# Minibinder mutations against a DUF6309 family protein

Target, a DUF6309 family protein from Nocardiopsaceae: MKTIATVTPDDVLRRFRATHPVSDEVSRRTNEYAEGILDLASRQLGGTWHRVALDREDVLATVLPWHTGEGGELVLVDPEGTTVADAVDTLSSWEGRYIESNPVCWGKLAWHAAADPSPVFLSSSAVDHPYYERLERTDALTHLDGLHRMLAWALWGRLPDGPRLEAYVAGPL

Starting minibinder, 74 residues: MITRKEKSQLSREIKKAVKKAANGEISVDELIEELKKVLEYLEKNDPNTKSGKALIKTLKAIIATLEKGKEENQ

A model of the two together, with the target as the first chain:
């Protein structure tokens, strides 16, 4: 991971909005939820953010919090969390079962496999929120927004050897 | 009605198309069109079985998700 700059919460929010356009009510509410999590991280972790460049190892080691699916029987990330690397192994072990039970989530993976990369938003420690409260790891970069992007890049071989993936990290490095 | 082997082959074709799009070999538009051809095939050949209906529903959700991603990034 290469640190590029210290940035403000306003800089992060502008970058988030620039890369998360709103086309309908669903995307508006999804963005509002994510912005709420970013604001929470700003408030809880001292109001400092870092613009960084991630490599493959940085992304694979990132902690994913509890991710509730589409009501299917396959839960990708339990409340204790997992790394991107372990979640990719889990997805691979399920073969075609995930696409059947979670077709919208799988469609997001396919979209991000094909789309130009956009920044992900992380924290240096877990935030105080129900989706993070049971995490077993608190000493790694933790996902705030960008789960499907990171998983898609890992699944379809788009993670770079050098630090080239734009990300924003709330809290001290 | 289509067989289990044919459904498995369709799944592999979908994953291959996504890989091609990820590699830049086809565009997102071309990926969506390939998936729509699979959907048309299913609607014509297996629309009324439980497994056919489930696969059609799944594929419609995937296509809608891809189209929304494309729309939001234009």
């Amino acid at each position: 991971m290469k640190t590029i700059a210290t940035v403000t919460p306003d800089d992060v929010l502008r970058r988030f909005r620039a890369t998360h356009p709103v086309s309908d009510e669903v995307s508006r509410r999804t963005n509002e939820y994510a912005e709420g999590i970013l604001d929470l991280a700003s408030r809880q972790l001292g109001g400092t953010w870092h613009r960084v460049a991630l490599d493959r190892e940085d992304v694979l080691a990132t902690v994913l919090p509890w991710h509730t699916g589409e009501g299917g029987e396959l839960v990708l990330v339990d409340p204790e969390g997992t790394t991107v690397a372990d979640a990719v192994d889990t997805l691979s072990s399920w073969e075609g079962r995930y696409i059947e039970s979670n077709p919208v989530c799988w469609g997001k993976l396919a979209w991000h496999a094909a789309a130009d990369p956009s920044p992900v938003f992380l924290s240096s420690s877990a935030v105080d929120h129900p989706y993070y409260e049971r995490l077993e790891r608190t000493d790694a970069l933790t996902h705030l927004d960008g789960l499907h992007r990171m998983l898609a890049w890992a699944l379809w071989g788009r993670l770079p050897d050098g630090p080239r993936l734009e990300a924003y990290v709330a809290g001290p490095l | 009605m289509i067989t289990r082997k044919e459904k498995s082959q369709l799944s592999r074709e979908i994953k291959k198309a996504v890989k091609k799009a990820a590699n830049g070999e086809i565009s997102v538009d071309e990926l969506i069109e390939e998936l729509k051809k699979v959907l048309e095939y299913l609607e014509k050949n297996d629309p009324n079985t439980k497994s056919g209906k489930a696969l059609i529903k799944t594929l419609k959700a995937i296509i809608a998700t891809l189209e929304k991603g494309k729309e939001e990034n234009q």

The site is mostly helical and nonpolar. Binder helix 1 lies against target Trp106, Ala110, Ala113 and Trp156, while helix 2 reaches Trp111. Helix 3 follows the target from Ile99 to Trp111 and makes polar contacts with its Ser23, Asp24 and Ser27.

Structures and binding effects alike come from computation, not experiment. Each trial is built on and compared with the baseline, the best design so far.

## Trial 1: p.Glu72Asp

Binder Glu72 hydrogen-bonds to target Ser23 and Ser27, close to the like charge of Asp24. Shortening it to aspartate leaves computed binding about level, and the baseline stays. Only the Ser23 bond survives, but moving away from Asp24 may offset the loss.

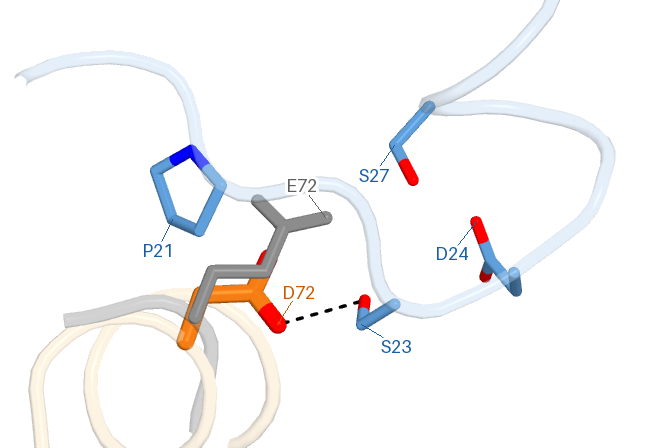
Binder p.Glu72Asp beside target Ser23, Asp24 and Ser27, with the old side chain gray, the new one orange and target residues blue. Each close-up shows one of several predicted models, with close polar atoms joined by dashes; the text counts only contacts that most of the models share.

## Trial 2: p.Ile14Tyr and p.Thr65Ala

Binder Ile14 rests on target Trp106, and Thr65 on target Gly107 and Lys108. The double mutant ranks far lower and is dropped. Tyr14 only grazes target Ile99 and Trp106, while Ala65 keeps just Gly107. Either loss of packing could be responsible.

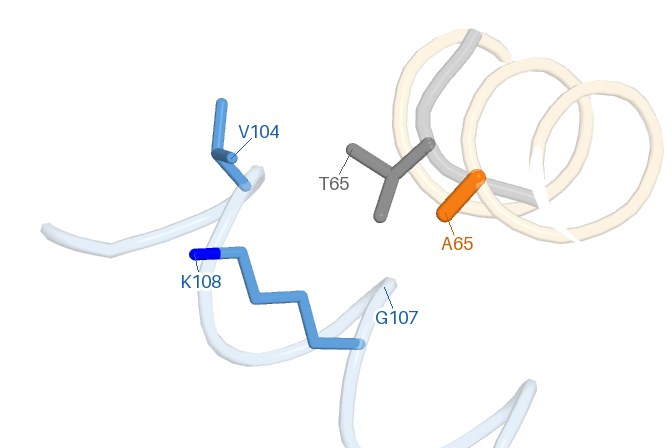
Binder p.Thr65Ala with target Val104, Gly107 and Lys108.

## Trial 3: p.Ala21Ser

Ala21, in binder helix 1, makes marginal contact with target Ala114. Adding a hydroxyl has little predicted effect, so alanine stays. Serine is just as loosely engaged, which probably explains the tolerance.

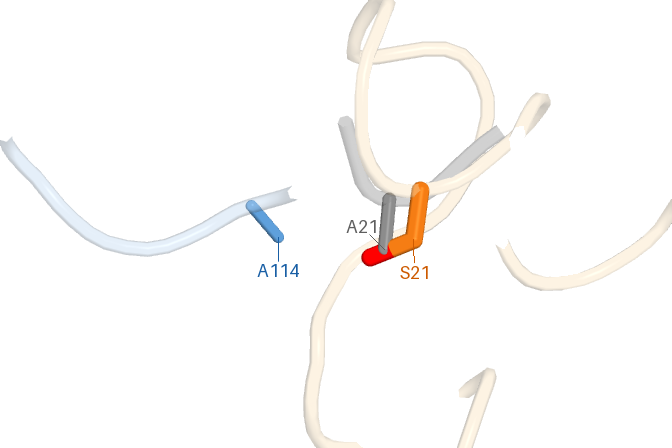
Binder p.Ala21Ser next to target Ala114.

## Trial 4: p.Val18Tyr and p.Gly69Ala

Binder Val18 sits among target Trp106, Ala110 and Trp156, and Gly69 brushes target Trp111. With both enlarged, computed binding goes down sharply and the pair is discarded. The variant cannot be placed reliably on the target. Tyrosine may overfill the space between the tryptophans, though the new methyl at position 69 could also interfere.

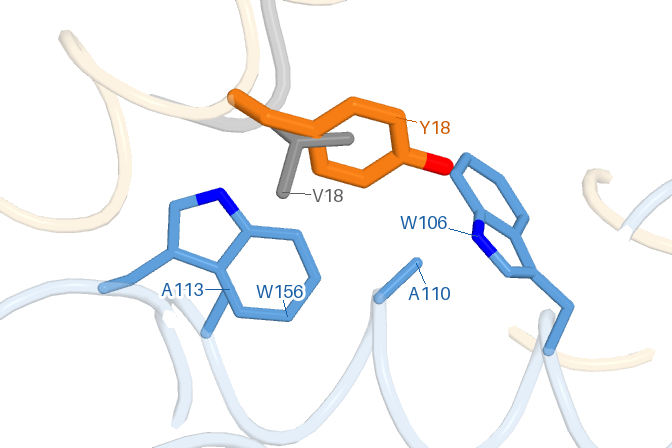
Binder p.Val18Tyr among target Trp106, Ala110, Ala113 and Trp156.

## Trial 5: p.Leu66Phe

Leu66, in binder helix 3, lies against target Ala110 and Trp111. Phenylalanine is predicted to weaken binding greatly and is not kept. The ring retains both partners and adds target Gly107, so lost contacts at this position are not the explanation. A rigid ring may be too bulky this close to the target helix.

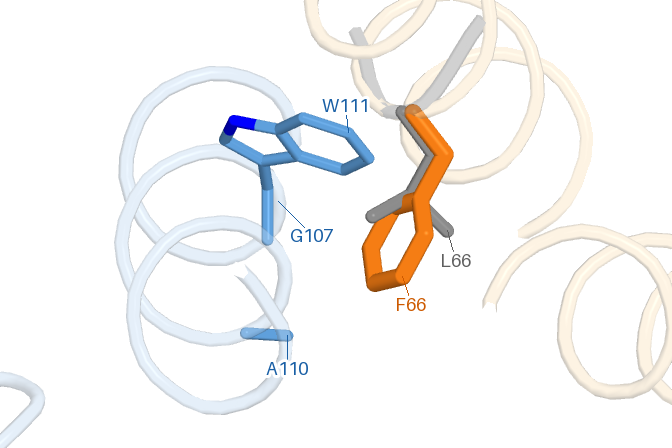
Binder p.Leu66Phe with target Gly107, Ala110 and Trp111.

## Trial 6: p.Val28Lys

Val28 links binder helix 2 to target Trp111. The lysine variant ranks far lower, leaving the baseline unchanged. No dependable bound arrangement emerges, but a long, charged side chain plausibly suits this nonpolar contact poorly.

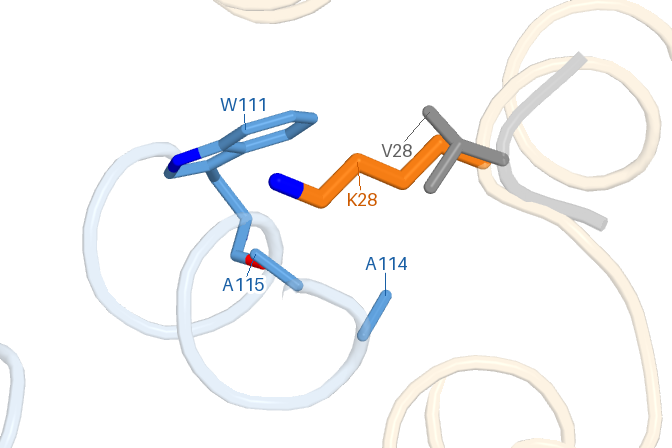
Binder p.Val28Lys, overlaid on the earlier design's pose, near target Trp111, Ala114 and Ala115.

## Trial 7: p.Ala22Trp and p.Lys68Phe

Binder Ala22 tucks against target Ala113 and Trp156, while Lys68 forms a salt bridge with target Asp24. Computed binding goes down steeply with the two aromatics, and neither is retained. The modelled placement is uncertain. Crowding at position 22, removal of the salt bridge, or both could account for the drop.

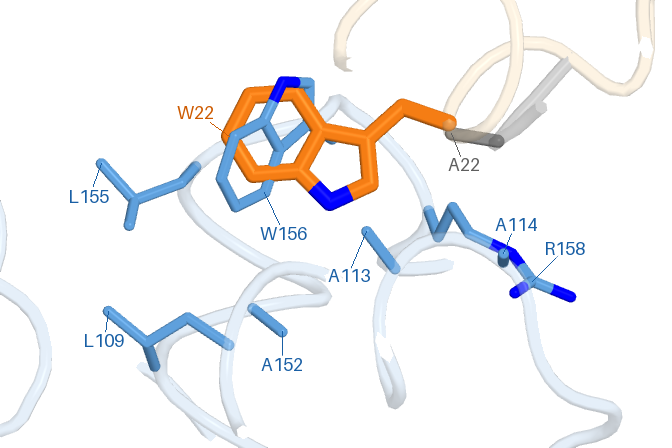
Binder p.Ala22Trp, overlaid on the earlier design's pose, near target Ala113, Trp156 and Arg158.

## Trial 8: p.Val28Leu

This mutation lengthens binder Val28, the neighbor of target Trp111, without adding charge. It ranks lower, and valine stays. Leucine still meets Trp111, so the contacts alone give no reason. Taken with lysine, it suggests that valine's compact shape matters as well as its hydrophobicity.

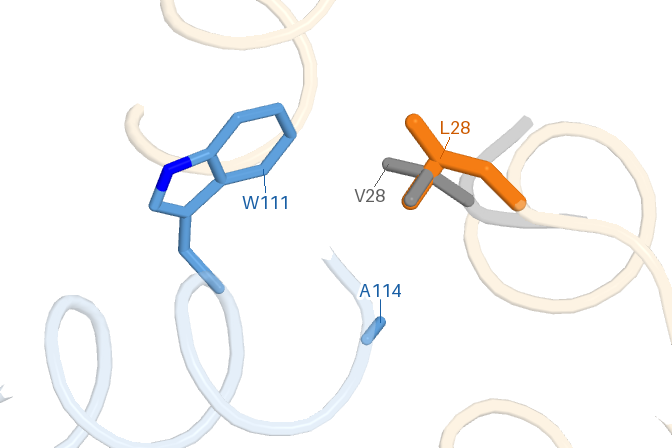
Binder p.Val28Leu beside target Trp111 and Ala114.

## Trial 9: p.Val18Ile

Isoleucine adds one carbon to binder Val18, which touches target Trp106, Ala110 and Trp156. The change is predicted to weaken binding and is set aside. Ile18 keeps Ala110 and Trp156 but loses Trp106, suggesting that even a slightly larger side chain cannot settle here as valine does.

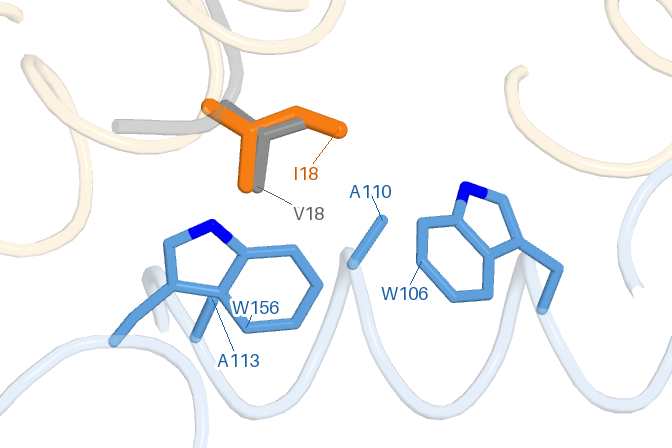
Binder p.Val18Ile among target Trp106, Ala110 and Trp156.

## Trial 10: p.Thr58Tyr

Thr58, in binder helix 3, contacts target Ile99 and Pro103. With tyrosine the design ranks about the same, and the baseline holds. The ring keeps both partners and reaches target Glu100. There seems to be room for bulk here, but little reward for it.

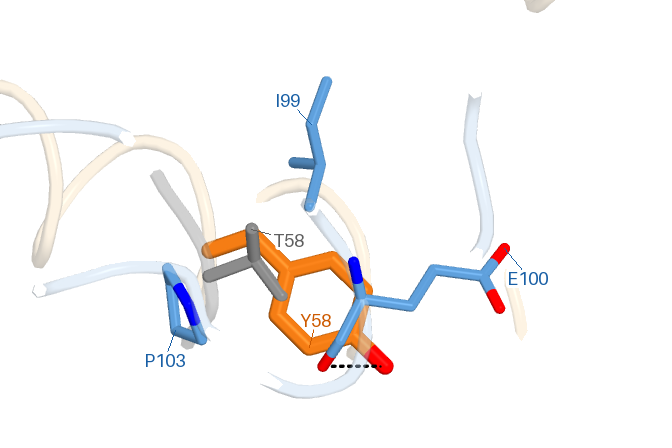
Binder p.Thr58Tyr with target Ile99, Glu100 and Pro103.

## Trial 11: p.Lys15His

Lys15, in binder helix 1, only skims target Glu95, Gly96, Trp106 and Trp156. Computed binding goes up with histidine, which enters the baseline. His15 packs against Trp156 and hydrogen-bonds to it, including a backbone bond. The likely benefit is that a compact polar ring makes defined contacts where flexible lysine makes glancing ones.

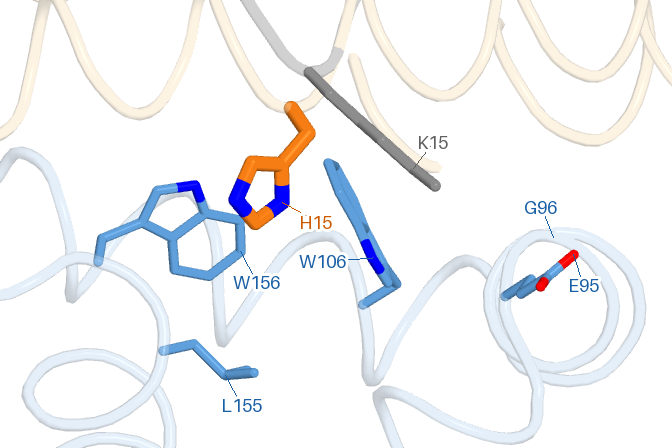
Binder p.Lys15His near target Glu95, Gly96, Trp106 and Trp156.

## Trial 12: p.Thr65Tyr and p.Glu72Asn

Binder Thr65 covers target Gly107 and Lys108, and Glu72 hydrogen-bonds to target Ser23 near Asp24. The pair ranks far lower and is rejected. Tyr65 adds target Trp111, but Asn72 merely grazes target Pro21 and Ser23. Binder Lys19 loses its bond to the target Trp156 backbone, and binder Ile62 trades target Pro103 for Gly107. These distant changes suggest a shifted binder, though neither mutation can be singled out.

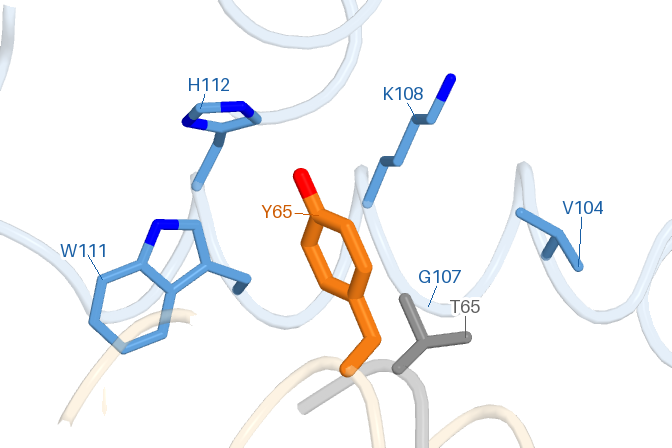
Binder p.Thr65Tyr with target Gly107, Lys108 and Trp111.

## Trial 13: p.Leu66Phe

Phenylalanine again replaces binder Leu66 against target Ala110 and Trp111, now with His15 present. Computed binding goes down sharply, so leucine remains. Phe66 keeps both partners, but binder Asn73 loses Trp111 and binder Ile62 swaps target Pro103 for Gly107. The same result in two backgrounds supports a size limit here.

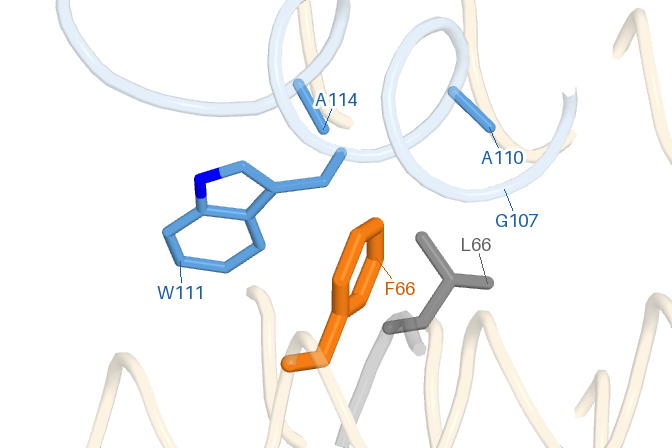
Binder p.Leu66Phe beside target Ala110, Trp111 and Ala114.

## Trial 14: p.Thr58Ala

Alanine trims binder Thr58 where it meets target Ile99 and Pro103. This is predicted to strengthen binding and is carried forward. Ala58 packs only against Pro103, while binder Ile62 gains target Gly107. Helix 3 may seat better without threonine's branch near the backbone. Since tyrosine is tolerated, size alone is an unlikely explanation.

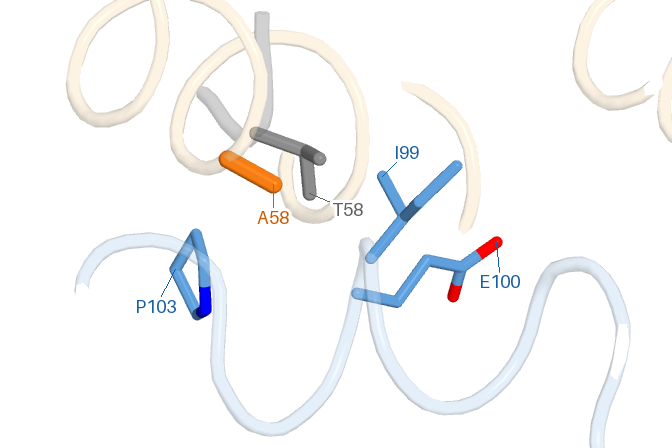
Binder p.Thr58Ala with target Ile99, Glu100 and Pro103.

## Trial 15: p.Ala21Val and p.Ile62Met

Binder Ala21 lightly touches target Ala114, and Ile62 nestles among target Pro103, Trp106 and Gly107. The variant ranks far lower and is not adopted. Val21 engages target Ala113 and Ala114, but Met62 holds only Trp106. In binder helix 1, Ser11 gains a bond to the target Gly96 backbone, Ile14 moves from target Trp106 to Ile99, and His15 loses its packing and backbone bond with target Trp156. Either mutation could drive this apparently costly rearrangement.

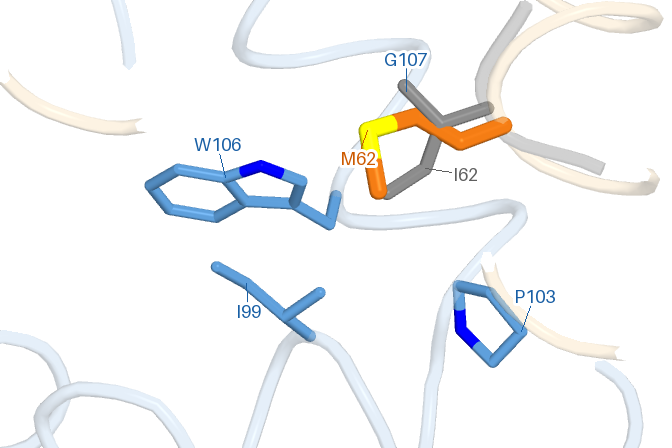
Binder p.Ile62Met among target Ile99, Pro103, Trp106 and Gly107.

## Trial 16: p.Ser11Lys and p.Leu66Val

Binder Ser11 scarcely reaches target Glu95, Gly96 and Ile99, while Leu66 rests on target Ala110 and Trp111. The pair ranks higher and joins the baseline. Lys11 forms a salt bridge with target Glu100, hydrogen-bonds to the Gly96 backbone and lies along Gly96 and Ile99. Val66 keeps only Trp111, and binder Ala21 now settles against target Ala114. Lysine's reach and charge, valine's smaller size, or both may supply the gain.

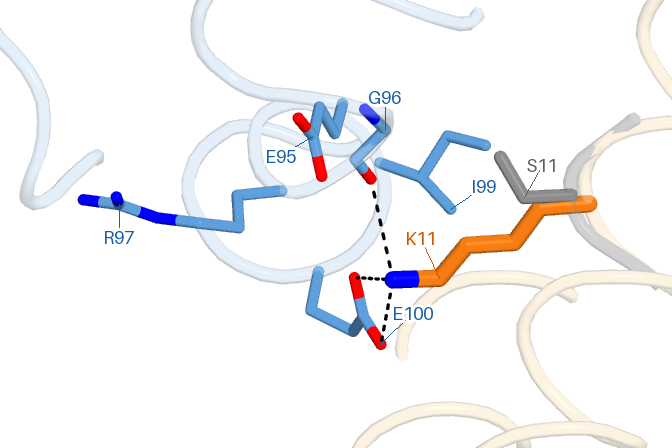
Binder p.Ser11Lys near target Gly96, Ile99 and Glu100.

## Trial 17: p.Ala61Leu and p.Asn73Val

Binder Ala61 touches target Pro103, and Asn73 touches target Trp111. Computed binding is essentially unchanged, so the baseline stands. Each new side chain keeps the same partner, suggesting that the added nonpolar surface finds little more to cover.

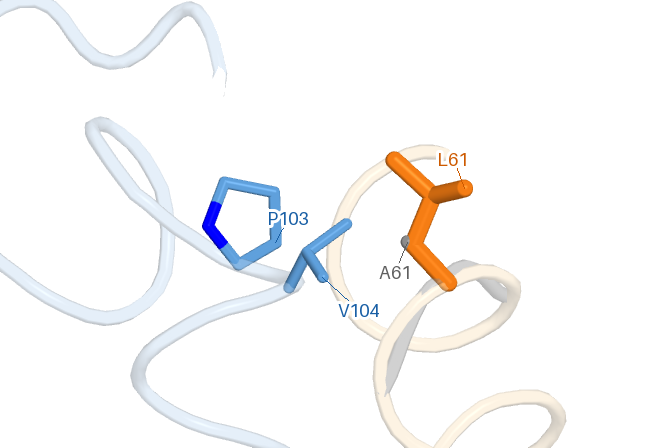
Binder p.Ala61Leu beside target Pro103 and Val104.

## The design with p.Ser11Lys, p.Lys15His, p.Thr58Ala and p.Leu66Val

The best design overall comes from trial 16. It ranks far higher than the start, and its interface is predicted with confidence.

Final sequence: MITRKEKSQLKREIHKAVKKAANGEISVDELIEELKKVLEYLEKNDPNTKSGKALIKALKAIIATVEKGKEENQ

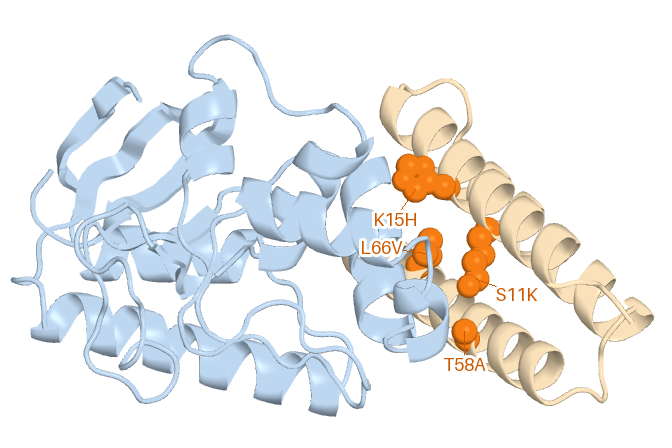
The whole final complex, with the target pale blue, the binder pale orange and side chains that differ from the start as orange spheres.

The predictions favor compact side chains against the target's nonpolar core: binder Ile14, Val18 and Ile62 on target Trp106, Val28 and Val66 on target Trp111, Ala22 on target Ala113, and Thr65 over target Gly107 and Lys108. Near target Pro103, alanine is the preferred residue of those tried at binder position 58.

Around that core, they favor polar residues with definite partners. Binder His15 and Lys19 hydrogen-bond to target Trp156, and Lys11 and Lys68 pair with target Glu100 and Asp24, respectively. Of these, only His15 is tested alone. The changes at binder positions 61 and 73, serine at 21 and aspartate at 72 make little predicted difference.

The main thing to avoid is extra bulk in the core. Larger residues at binder positions 18, 28 and 66 each lower computed binding on their own, even when they stay nonpolar. Replacements at 14, 22, 62 and 65 also look unfavorable, though that evidence comes only from paired mutations.